# Designing a minibinder against TcpC

The target is the conjugative transposon protein TcpC from Robinsoniella sp. RHS.

Target sequence: MEYALKADQPDASTMVTDETSSKEIYSFLETFFKFMATGTTEELRYYTKSEVESLKGIYEFIRLDNVAIYQEKEGYQVFTDVWMQDVSTKAEILMQTSVTLVREQDRYVVSEINYGNGGIK

Starting binder: SEILRKAEKIFEIFEKALEKLAKEAEAGADPEVVERKFRLIINQFEHNMRWLREEFEEELRRQ

A model of the two together, with the target as the first chain:
Amino acid sequence: MEYALKADQPDASTMVTDETSSKEIYSFLETFFKFMATGTTEELRYYTKSEVESLKGIYEFIRLDNVAIYQEKEGYQVFTDVWMQDVSTKAEILMQTSVTLVREQDRYVVSEINYGNGGIK
Amino acid sequence: SEILRKAEKIFEIFEKALEKLAKEAEAGADPEVVERKFRLIINQFEHNMRWLREEFEEELRRQ
């Protein structure tokens, strides 16, 4: 059984502090996780190159915490705590997540995501 | 320490989620949905703890 591993920690000097880029990336990630929570797998494919299965409305996206964005050669590496809530039980779910983003033309696309559900068969 | 506090939070989230899921199952929820939620809760706990362990080990290497 293979577990998803945390990505290598980026160099602090590559941290994105530009307000415009940070707001764009934050907004994109909110949209992405909202679709991951309540959208369809087909809708997610517009935003991701990786295989991500929808949570099919069992969970609702609540917020992102501790967003840290790092510049890479071909995009961004983002670390964040993603909070979801079970729609029926109201149980909170924390997803410690890393996301690799690339910029394609005029939009962001997720090229890799690691949040713990990808390592189970 | 900060790592211990994070571990305590991760355990709290895990315990509360399982308690609420157990109550939902006792109330007659669809077994396939219960199974999917159970797997997600377990997998997320293991993932969060593994990442915390890696963070701790990385801090030790920097000393």

Every structure and binding outcome here is a computed prediction, not a measurement.

## 1. H47W+N48Y

On the binder's second helix, H47 hydrogen-bonds to the backbone of target Q96, and N48 to that of L94 and Q96. Does predicted binding survive H47W+N48Y intact?

No, it weakens sharply, and no reliable complex emerges. Larger aromatics probably cannot reproduce these bonds to the target's strand. The starting binder remains the reference.

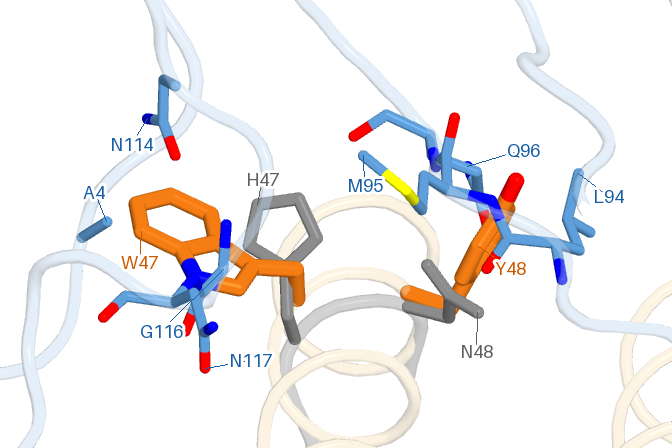
H47W+N48Y overlaid on the reference pose near target L94 and Q96, with old side chains gray, new ones orange and target residues blue. Throughout, dashed lines are the polar contacts of just the one model drawn; the text goes by what most predictions agree on, which may be fewer bonds.

## 2. N43V+W51Q

Binder N43 rests against target I120, while W51 lies across K6, F79, Q96, T97 and S98. Is predicted binding enhanced by N43V+W51Q?

No, it is greatly diminished, with no convincing placement. Losing tryptophan's broad ring is a plausible cause, though N43V may contribute.

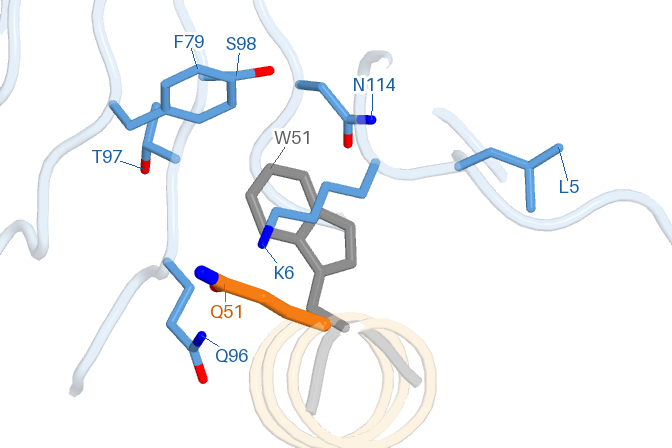
W51Q overlaid on the reference pose near target K6, F79 and Q96.

## 3. N43F+N48S

Binder N43 touches target I120, and N48 bonds to the strand backbone. Is N43F+N48S a predicted upgrade or downgrade?

A large downgrade, leaving the pose uncertain. Serine may be too short to replace asparagine's bonds, or phenylalanine may crowd the neighboring target segment.

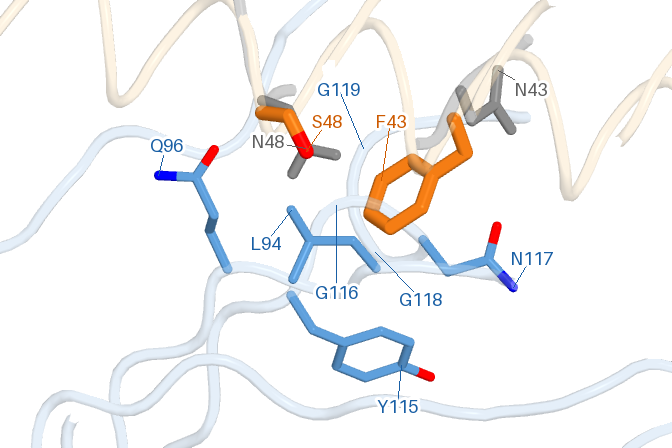
N43F+N48S overlaid on the reference pose near target L94, Q96 and G118.

## 4. I10S+Q44D

I10, on the binder's first helix, grazes target Q96. Binder Q44 packs against M95 and hydrogen-bonds to the Y115 backbone. Would I10S+Q44D be preferred over the reference?

No, the reference is predicted to bind far better, and the variant finds no dependable pose. Aspartate may be costly to bury beside methionine, and serine could loosen the binder's helix packing.

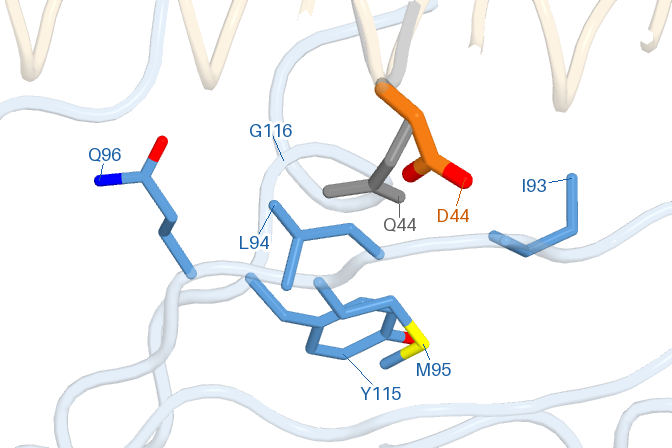
Q44D overlaid on the reference pose near target M95 and Y115.

## 5. R50I

Binder R50 leans on target Y3. Does predicted binding survive R50I intact?

Yes, essentially intact, so the reference stays. Isoleucine still meets Y3, binder E46 gains a hydrogen bond to it, and binder L40 reaches target I93. Arginine's charge appears dispensable here.

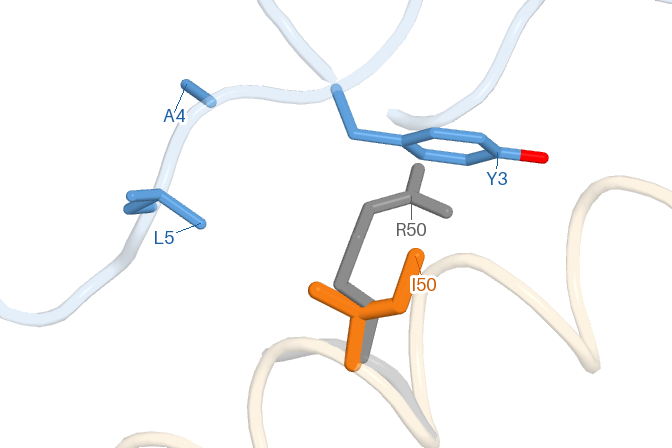
R50I beside target Y3, A4 and L5.

## 6. K9L+I13V

On the binder's first helix, K9 and I13 both contact target W83, and I13 also touches L94. Is predicted binding enhanced by K9L+I13V?

Yes, enhanced, and this variant becomes the reference. Both new residues meet W83, V13 gives up L94, and binder K6 gains a salt bridge to target D81. Leucine plausibly suits the aromatic surface better than charged lysine, although neither mutation is tested alone.

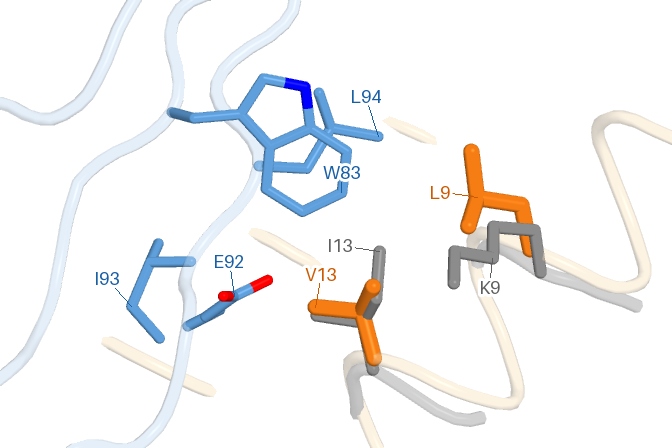
K9L+I13V beside target W83, I93 and L94.

## 7. A17S+N43K+E55I

Binder A17 brushes target A91, E92 and I93, N43 now sits against G118, and E55 has no lasting partner. Is A17S+N43K+E55I a predicted upgrade or downgrade?

A steep downgrade, without a credible complex. The old contacts are too sparse to explain it or single out a mutation.

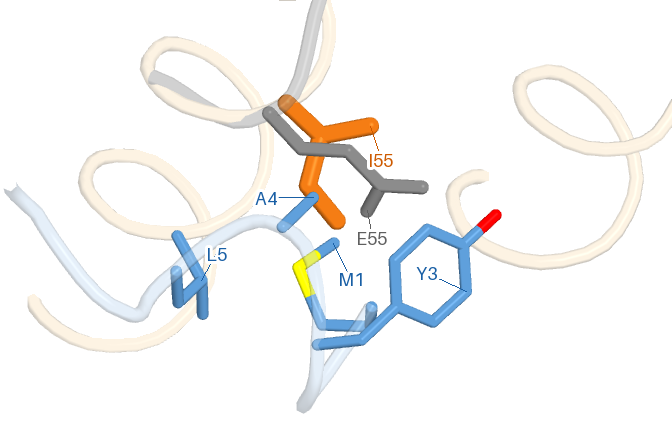
E55I overlaid on the reference pose near target Y3 and L5.

## 8. K6H+L40S+H47Q

Binder K6 pairs with target D81, L40 touches G118, and H47 bonds to the Q96 backbone while contacting Y115 and G116. Would K6H+L40S+H47Q be preferred over the reference?

No, the reference is expected to bind much better, and the variant's position is unresolved. Giving up a positive charge, a hydrophobic side chain and histidine's ring together may remove too much support.

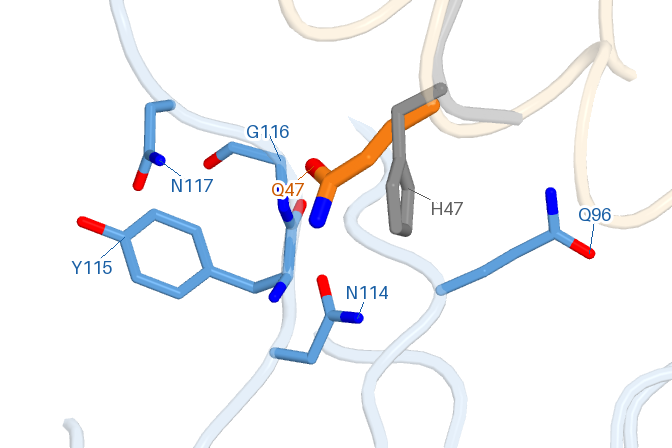
H47Q overlaid on the reference pose near target Q96, Y115 and G116.

## 9. I10V+V13I+L40M

Binder I10 skims target L94 and Q96, V13 contacts W83, and L40 meets G118. Does predicted binding survive I10V+V13I+L40M intact?

Yes, but without a gain, so the reference stays. V10 still skims L94, I13 regains it, and M40 settles against target Y59 and M95. These positions seem to tolerate modest exchanges among hydrophobic residues.

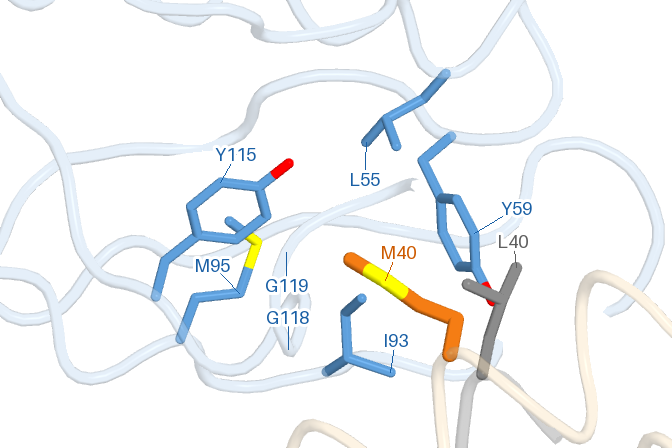
L40M beside target Y59, M95 and G118.

## 10. K20W+K37L

Binder K20 rests on target A91. Binder K37 lies along I58, forms a salt bridge with D86 and hydrogen-bonds to S88. Is predicted binding enhanced by K20W+K37L?

No, it is diminished, and the binder docks differently. W20 now meets target L55, K56 and I58, while L37 touches E53. Leucine cannot pair with D86, which may help explain the move, as may tryptophan's bulk.

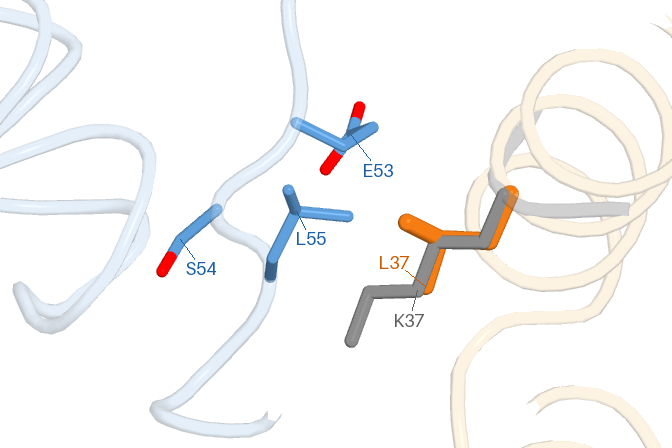
K37L near target E53, S54 and L55, with the old binder overlaid on the new pose.

## 11. V13I+Q44A

Binder V13 touches target W83, and Q44 contacts M95 and bonds to the Y115 backbone. Is V13I+Q44A a predicted upgrade or downgrade?

Neither; it is a sideways move and is not kept. I13 adds target L94, the backbone of A44 hydrogen-bonds to that of G116, and binder K6 bonds to Q96. Glutamine's side chain apparently is not essential.

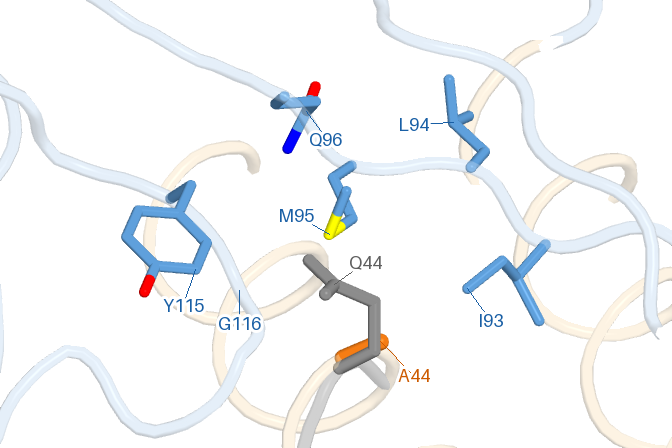
Q44A beside target M95, Y115 and G116.

## 12. L40A+Q44E

Binder L40 sits against target G118, one helical turn from Q44 and its partners M95 and Y115. Would L40A+Q44E be preferred over the reference?

No, modelled binding strongly favors the reference, and the variant has no trustworthy pose. Since alanine is tolerated at 44, a buried negative charge is a likelier problem than lost glutamine contacts. Shrinking L40 could also be responsible.

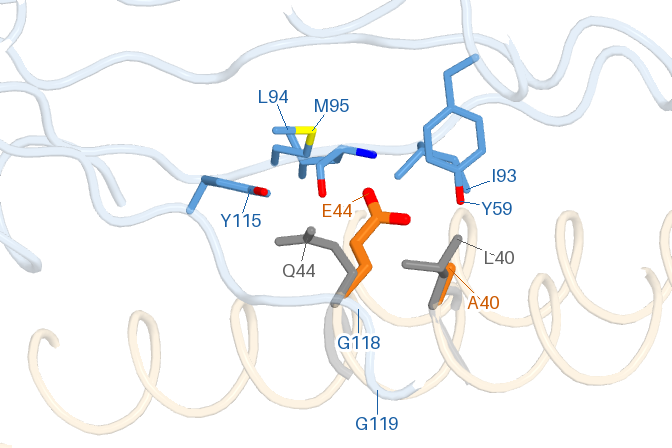
L40A+Q44E overlaid on the reference pose near target Y59, M95 and Y115.

## 13. R39G+W51I+E54M

Binder R39 has no regular target contact, W51 covers target L5, Q96, T97, S98 and N114, and E54 touches L5. Does predicted binding survive R39G+W51I+E54M intact?

No, it weakens severely, with no settled arrangement. Isoleucine probably cannot cover tryptophan's footprint, and glycine may destabilize the helix.

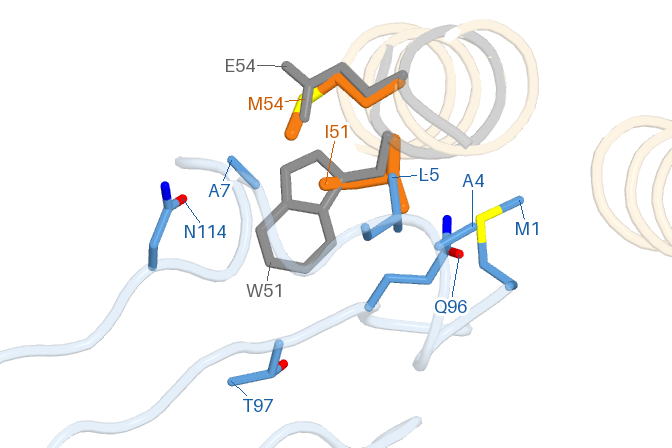
W51I+E54M overlaid on the reference pose near target L5, Q96 and N114.

## 14. K37M+R39Y+N48F

Binder K37 pairs with target D86, R39 lacks a consistent partner, and N48 bonds to the L94 and Q96 backbone. Is predicted binding enhanced by K37M+R39Y+N48F?

No, it is heavily diminished, and no clear docking appears. Methionine cannot make the salt bridge, nor phenylalanine the side-chain hydrogen bonds, and either loss could matter.

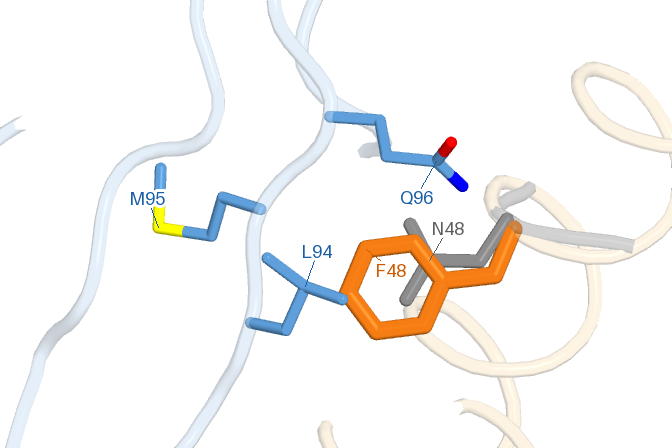
N48F overlaid on the reference pose near target L94, M95 and Q96.

## 15. Q44L

Binder Q44 lies against target M95 and bonds to the Y115 backbone. Is Q44L a predicted upgrade or downgrade?

An upgrade, and it becomes the reference. L44 nestles among target I93, M95 and Y115, and binder V13 reaches I93. The gain comes despite losing the salt bridge from binder K6 to target D81 and hydrogen bonds from binder E24 and K37 to target S88. This site seems to reward hydrophobic filling, which would explain why small alanine only breaks even and both acidic variants fare poorly.

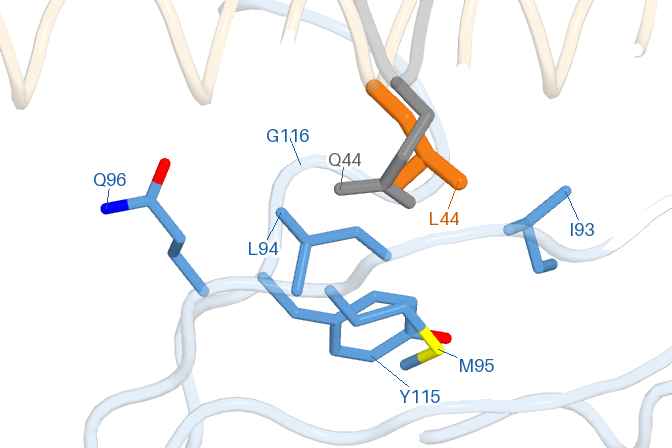
Q44L beside target I93, M95 and Y115.

## 16. A17R+E58Y

Binder A17 lightly touches target A91 and E92, while E58 now has no persistent contact. Would A17R+E58Y be preferred over the reference?

No, the reference is predicted to bind far better, and the variant cannot be placed reliably. Position 17 may lack room for anything beyond alanine, but both its replacements come with other mutations.

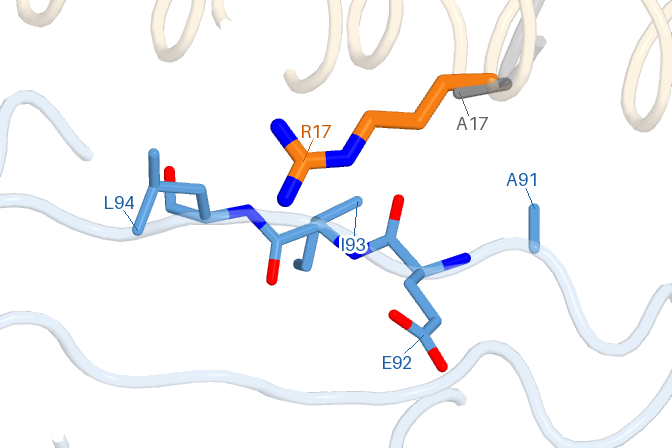
A17R overlaid on the reference pose near target A91 and E92.

## 17. A22I+V33I+E46V

Binder A22, on the first helix, and V33 and E46, on the second, have no sustained target contacts. Does predicted binding survive A22I+V33I+E46V intact?

Yes, and it improves, so all three are kept. I33 just grazes target I58, I22 and V46 still lack steady partners, and binder R36 approaches the like-charged target K56. These contacts do not explain the gain.

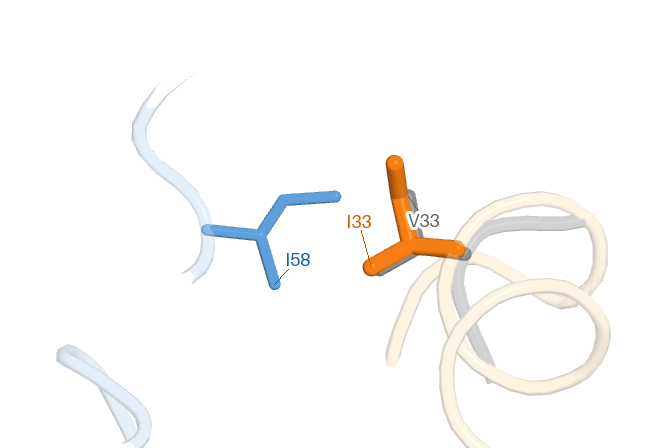
V33I beside target I58.

## What the predictions favor

The best design carries K9L+I13V+A22I+V33I+Q44L+E46V. It has a confidently modelled interface and is predicted to bind far better than the starting binder.

Final binder: SEILRKAELIFEVFEKALEKLIKEAEAGADPEIVERKFRLIINLFVHNMRWLREEFEEELRRQ

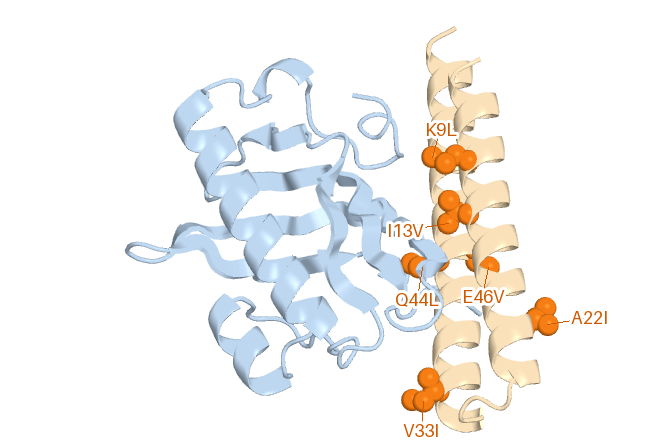
The final complex, with the target pale blue, the binder pale orange and side chains that differ from the start as orange spheres.

The predictions favor hydrophobic side chains facing target W83, I93 and M95: leucine at binder position 9, valine or isoleucine at 13, and leucine at 44, whose benefit is shown on its own. Leucine or methionine suits position 40, near target Y59.

They also favor keeping binder H47 and N48 for hydrogen bonds to the target's strand backbone, W51 for broad packing over F79 and Q96 to S98, and K37 for its salt bridge with D86. Every variant replacing one of these fares worse, though always with other mutations present.

Changes to treat warily include acids at binder position 44, small residues at 40, aromatics at 48, and replacements of A17 or N43, all tested only in combination. Overall, the modelled interface favors snug hydrophobic packing around a preserved set of backbone hydrogen bonds.